Redesigning a minibinder for a GntR family regulator

An arginine on one of the target's helices sits between two kinds of surface, with a hydrophobic patch to one side and a cluster of charged residues to the other. The target is a GntR family transcriptional regulator from Pseudomonadota, and the binder is a helical miniprotein of 70 residues. Every structure and binding outcome here is computed, not measured.

Target sequence: MRESMNQSSDPDQDIAQQPPAEAVEAAGEDLISSADRAYKIIEARIVQLKYPPGHALSEHQLSRELGISRTPVREAFRRLAVEQLVEILPRKGAFVTEIKINQYLHLLDLRQQLETFMAVRAAKRATPQQRQAMATLAQELRDGIMEPEQAIFVFADRAYKDILVEASRNPFVGGIIAPMHALSRRFWYYYRDQWTEGEAEVAIKRHLALMDAVAIGDEAATHTAVQNLFSYLEGFARRIMDSEYKI

Starting design: GPSRKSIQVAARLARTYAKQTGSRDAAELARLLERYLADGSGPADIQAFFDRVPDPDAWIADIKEVLGLP

Modelled complex:
Amino acid sequence: MRESMNQSSDPDQDIAQQPPAEAVEAAGEDLISSADRAYKIIEARIVQLKYPPGHALSEHQLSRELGISRTPVREAFRRLAVEQLVEILPRKGAFVTEIKINQYLHLLDLRQQLETFMAVRAAKRATPQQRQAMATLAQELRDGIMEPEQAIFVFADRAYKDILVEASRNPFVGGIIAPMHALSRRFWYYYRDQWTEGEAEVAIKRHLALMDAVAIGDEAATHTAVQNLFSYLEGFARRIMDSEYKI
Amino acid sequence: GPSRKSIQVAARLARTYAKQTGSRDAAELARLLERYLADGSGPADIQAFFDRVPDPDAWIADIKEVLGLP
């Protein structure tokens, strides 16, 4: 929505603001929308390794590239730091965090517990509309409307998880799980060239079993499907770890 | 004309991007494409939507970048 909240007709606000040139330049900008957009684009670049681990992030450069003021870029950096994708070092700047496989295995262990809780609640509590949305997503994935690798990042990782978070009807779930999902996406993207031919197809099948179980409200099948999905995810991560350590 | 599958992909991409970013424009496009898939209605509304986007190529590039598409 493009209705501006920056109406300069408020005298109290005008007196309280002696803005620097940067803030004046942002006066016609919806700073909340710009911060949300900046956050998502920068997050995607980090996850997809356009900004690799250790990469220095520049507010000035990103402000120019995205066509927005520096304030929303700064806010995006703060959000990414809370999610552990960025580290802000006093007087040195902002940097993309490192990827460590052993820490990822700890993350999967916690994710499995939380996502079992989330998915089983969704199976129990989803509205008919949420069940239909899940069934539609599963059918699109089953119909193969995207290449398997793209389907994992769009359907199984983003669209599916958004439905689960909403259907779990627990207001704390989204904020807690979102950073874990973002870190997991980066790990999968970082190691995507080491996927064997069939691994994307297995991941898709495991996600489909979970989606179907939630859509029909079968709590026991949902629990089993989460365990099967995470057993697969853990097996992949352990294979990568063994390959790097040559055990 | 565009295939049903390509419209399904576009609708899914627009919906996913809208959810991830809060973009009202992407939510509107998703709604229009979803309606078209359901009953064939609204091709003129879809065209009018794209006529209102100031830089549709840049906007599509943002969607692809956020969603990890080439």

That arginine is R158, and the starting design approaches it with helices 1 and 4. Each mutant is compared with the working design, the best one so far.

The first mutant, Q8→E in helix 1, is a poorer predicted binder. Q8 only grazes target I145, yet with glutamate there the binder cannot be placed reliably. So light a contact does not explain the loss.

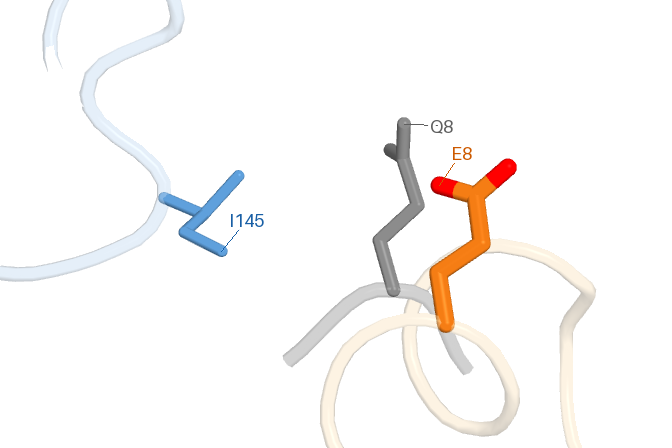
Q8→E near target I145, with the old side chain gray, the new one orange and target residues blue. Here and below, any dashes link polar atoms that lie close in one sampled model; the text counts only contacts that most of the models share.

Q20→R, further along helix 1, underperforms in silico. The glutamine hydrogen-bonds to target K40, R158 and D162, while the arginine mutant has no dependable binding mode. A positive charge beside K40 and R158 is probably repelled.

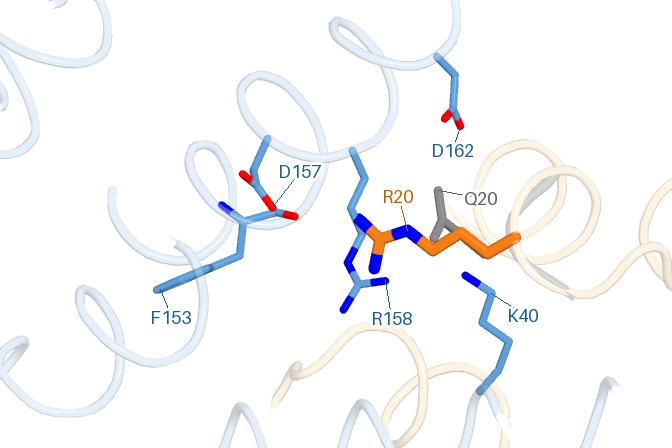
Q20→R laid onto the earlier pose, with target K40, R158 and D162.

T16→R, in the same helix, is predicted to bind more weakly. The small threonine rests against target R158, and replacing it leaves the docking uncertain. Both bulk and like charge could be responsible.

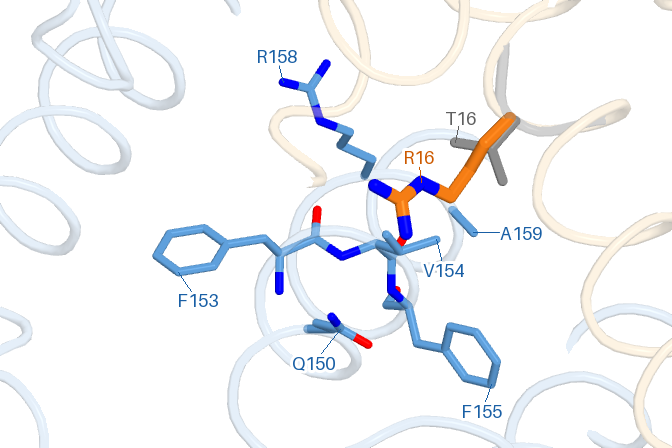
T16→R overlaid on the earlier pose, near target V154, F155 and R158.

In helix 4, E65→D brings a predicted loss. E65 forms salt bridges with target R45 and K50, plus a backbone hydrogen bond to Q48. Aspartate keeps the charge but yields no convincing complex, which suggests that glutamate's extra reach matters.

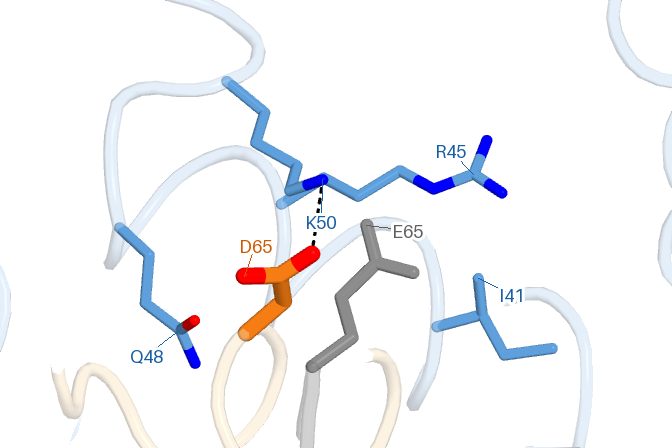
E65→D with target R45, Q48 and K50.

The double mutant L67→P and G68→I, where helix 4 ends, is a poorer predicted binder. Both original residues brush target Q48, and L67 also skims V154 and R158. The mutant's placement is unresolved. Proline may distort the helix, or the loop may need glycine's flexibility, but neither change is tested alone.

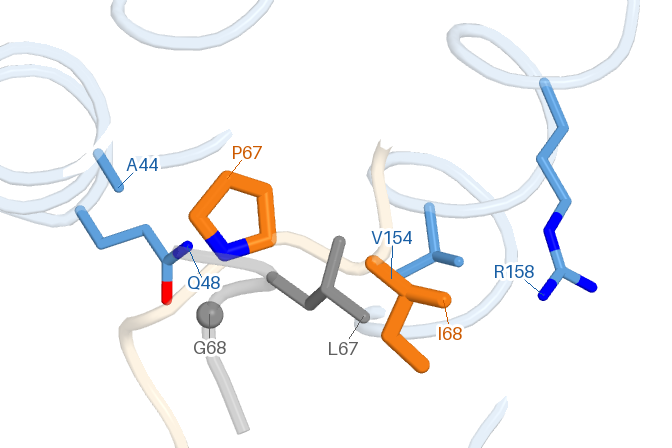
L67→P and G68→I near target Q48, V154 and R158.

With K5→N, early in helix 1, predicted binding weakens. Lysine lies against target I145, and the shorter, polar asparagine may be unable to cover that hydrophobic side chain. No clear pose emerges.

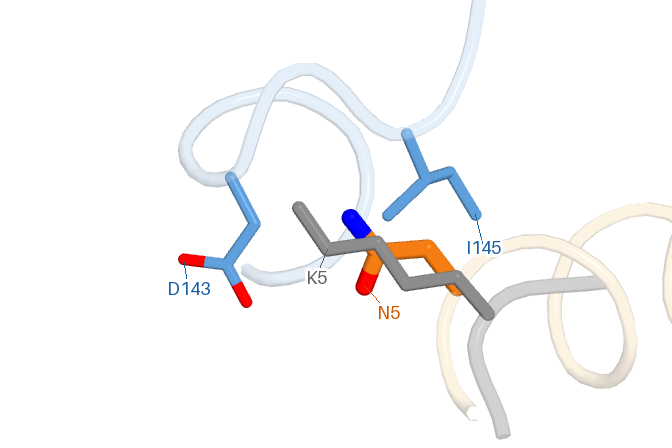
K5→N beside target D143 and I145.

Pairing Q20→W with R24→P in helix 2 leaves predicted binding about level. Tryptophan gives up glutamine's side-chain hydrogen bonds, but leans on target K40, E43 and R158 and makes a backbone hydrogen bond to K40. Position 24 has no lasting contact in either form. Elsewhere, binder E65 loses its packing against target R45, and binder V66 its hydrogen bond to R158. Gains and losses may cancel, and neither change is kept.

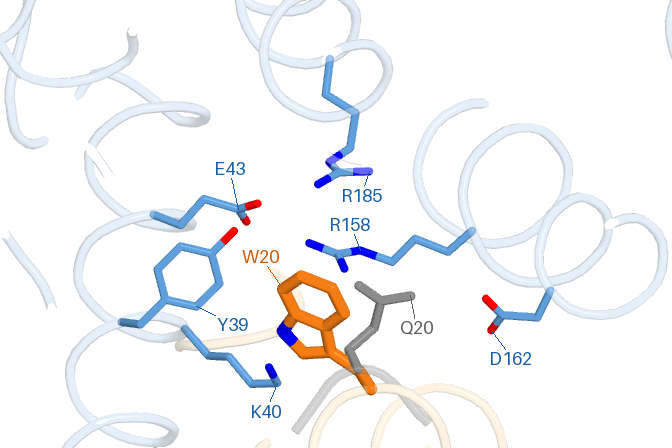
Q20→W among target K40, E43, R158 and D162.

V66→Q in helix 4 underperforms in silico. Valine nestles against target K40 and I41 while its backbone hydrogen-bonds to R158. The glutamine mutant finds no definite position, perhaps because a longer, polar side chain fits this spot badly.

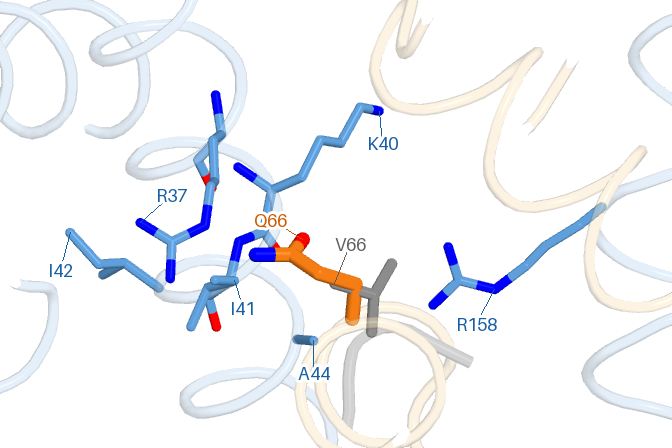
V66→Q laid onto the earlier pose, with target K40, I41 and R158.

Combining V66→Q with L69→Q is also a predicted loss. L69, in the binder's tail, lies against target Q150. The docking is again uncertain, and since V66→Q does that alone, little can be concluded about position 69.

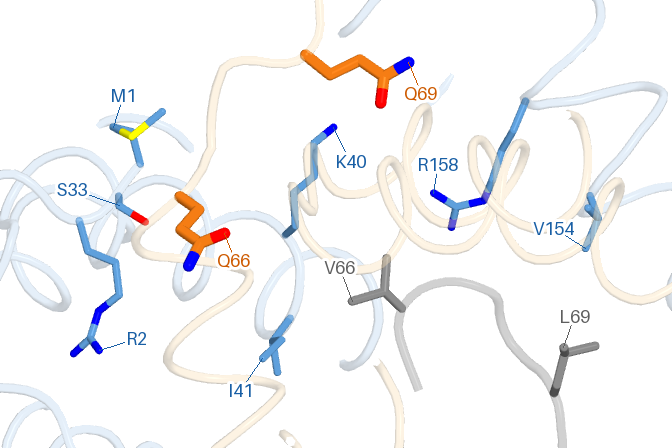
V66→Q and L69→Q overlaid on the earlier pose, near target K40, I41, V154 and R158.

V66→L is predicted to bind more weakly. Leucine is hydrophobic too, yet valine's fit against target K40 and I41 gives way to an ill-defined complex. Taken with the glutamine result, this points to a need for a compact side chain.

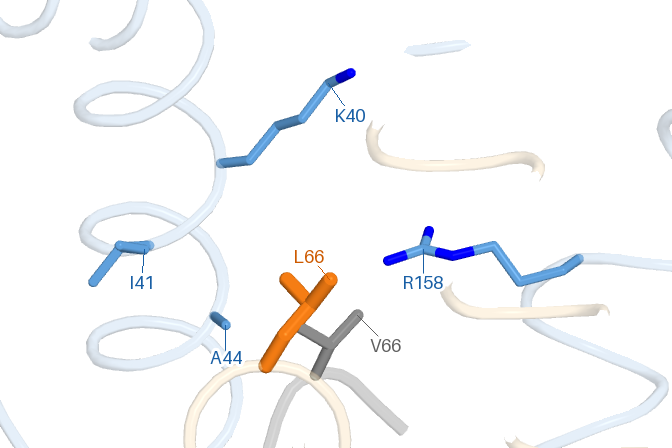
V66→L with target K40, I41, A44 and R158.

K19→E in helix 1 makes a poorer predicted binder. Lysine forms a salt bridge with target E166, so reversing the charge probably turns attraction into repulsion. The mutant has no reliable pose, and the starting sequence remains the working design.

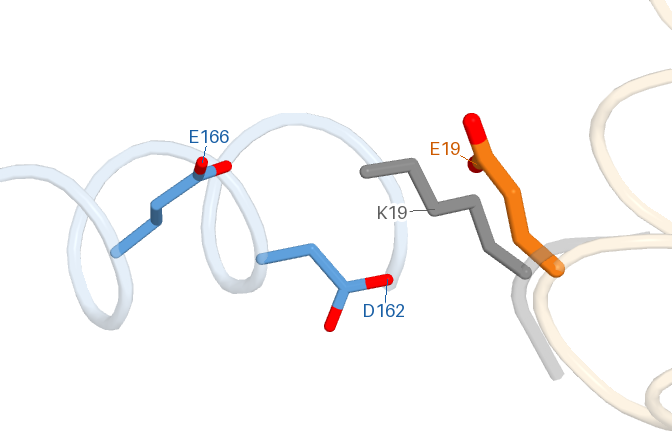
K19→E near target D162 and E166.

D25→N in helix 2 delivers a large predicted gain. The aspartate has no steady partner, whereas asparagine hydrogen-bonds to the backbone of target G28 and settles against D30, bonding to it through both side chain and backbone. The likely reason is that a neutral amide can donate hydrogen bonds to an acidic stretch that would repel a carboxylate. The binder shifts, and its Q20 loses its side-chain hydrogen bond and packing with target K40. N25 joins the working design.

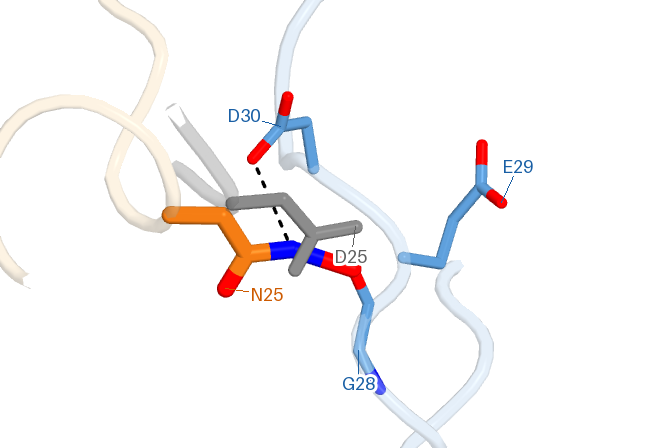
D25→N beside target G28, E29 and D30.

K19→D together with N25→E produces a large predicted loss. Binder K19 pairs with target E166 and touches D162, while N25 holds target G28 and D30. The mutant cannot be docked with confidence. Each change puts an acid beside acids, so either could be at fault.

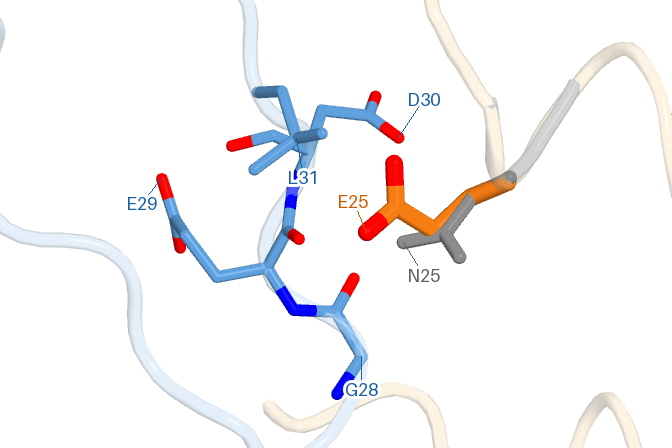
N25→E laid onto the earlier pose, with target G28, E29 and D30.

The mutant carrying L13→F and L69→K is a far poorer predicted binder. L13 in helix 1 sits against target M146 and V154, and L69 against Q150. With both replaced, no trustworthy complex forms. Phenylalanine may crowd the hydrophobic patch, though its effect cannot be separated from the lysine's.

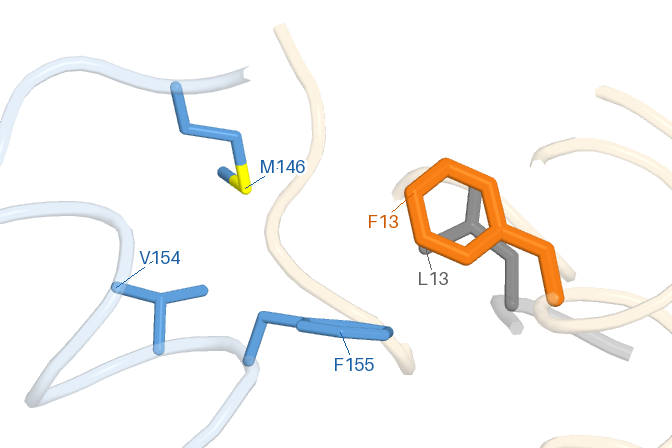
L13→F with target M146, V154 and F155.

Q8→E, tried again now that N25 is present, underperforms badly in silico. As before, a glancing contact with target I145 gives way to an uncertain pose. Nearby target acids such as D143 might repel the glutamate, but the contacts do not establish this.

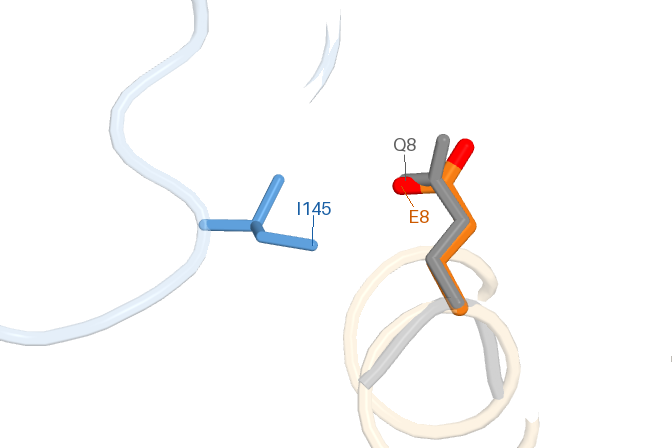
Q8→E overlaid on the earlier pose, beside target I145.

Q20→E is predicted to bind more tightly. Glutamine's hydrogen bonds to target R158 and D162 are exchanged for salt bridges to R158 and K161, and the backbone bond to K40 remains. The new pairings apparently outweigh the like charge of nearby D162, consistent with arginine's poor showing here. As the binder moves, its Y17 meets target I32 and its T16 comes off R158. The working design now carries E20 and N25.

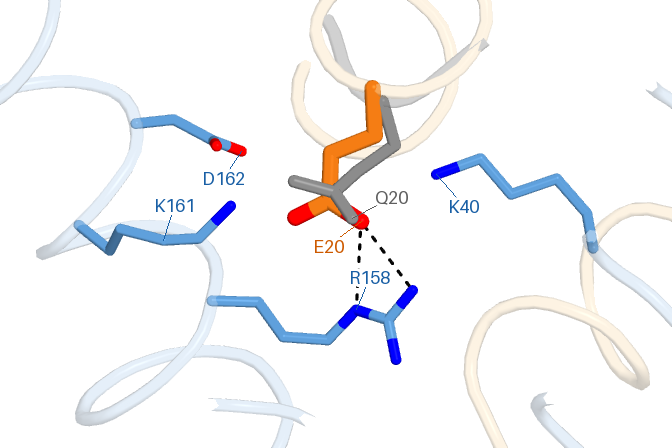
Q20→E with the old binder laid onto the new pose, among target K40, R158, K161 and D162.

A58→R in helix 4, combined with L69→A, outperforms the working design in silico. A58 has no regular contact, and the new arginine lands near target R37, a like charge. Alanine at 69 lets go of target Q150, which binder P70 takes up as the pose shifts. Binder K19 and E65 lose packing against target D162 and I41, respectively. These contacts do not readily explain the gain, and neither change can take sole credit. Both are kept.

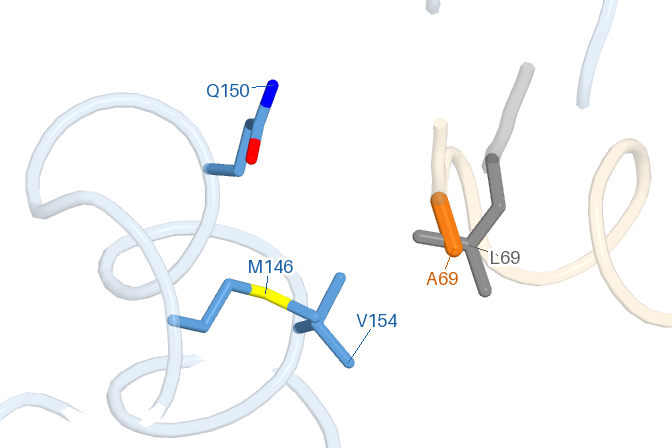
L69→A near target M146, Q150 and V154.

Two loop changes, S23→R and V53→A, are together predicted to weaken binding sharply. S23 tucks against target I32, while V53 makes no consistent target contact. The mutant's binding mode is unclear. Arginine may be too large for serine's place, or alanine may loosen the binder's own fold.

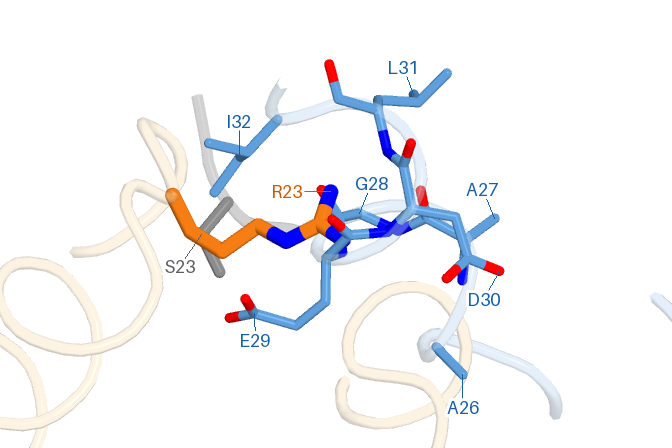
S23→R laid onto the earlier pose, with target D30, L31 and I32.

The best design overall carries Q20→E, D25→N, A58→R and L69→A. It is a far better predicted binder than the start, with a confidently modelled interface.

Final design: GPSRKSIQVAARLARTYAKETGSRNAAELARLLERYLADGSGPADIQAFFDRVPDPDRWIADIKEVLGAP

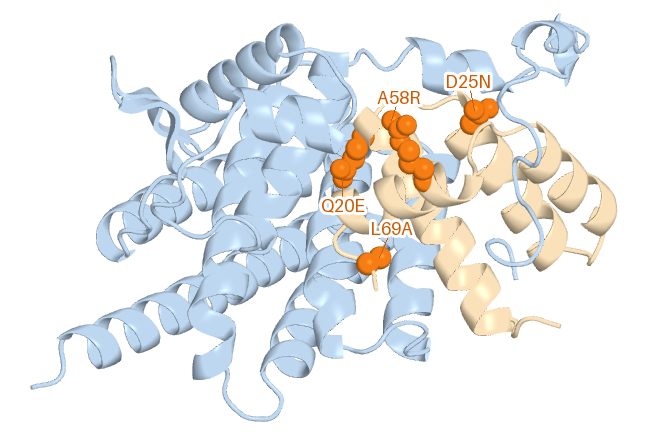
The whole final complex, with the target pale blue, the binder pale orange and side chains that differ from the start as orange spheres.

The predictions favor a binder that matches this target's charges locally. That means an acid at binder position 20 for target R158 and K161, lysine at 19 for E166, and a full-length glutamate at 65 for R45. Binder R12 and D62 add salt bridges to target E140 and R37, though neither is varied here. At position 25, neutral asparagine gives the largest predicted gain, although its hydrogen bonds to target G28 and D30 are not among the final model's steady contacts.

For packing, the models favor binder K5, Q8 and V9 around target I145, and a compact valine at 66 against target K40 and I41. Binder T21 and S23 cover target I32, while binder L67 and P70 meet R158 and Q150. The changes to avoid are acids at binder positions 8 and 19, aspartate at 25, arginine at 16 or 20, shortening at 5 or 65, and enlargement at 66. Glutamate at 25, extra bulk at 13, 23 or 68, and proline at 67 are suspect too, though each is seen only alongside another change.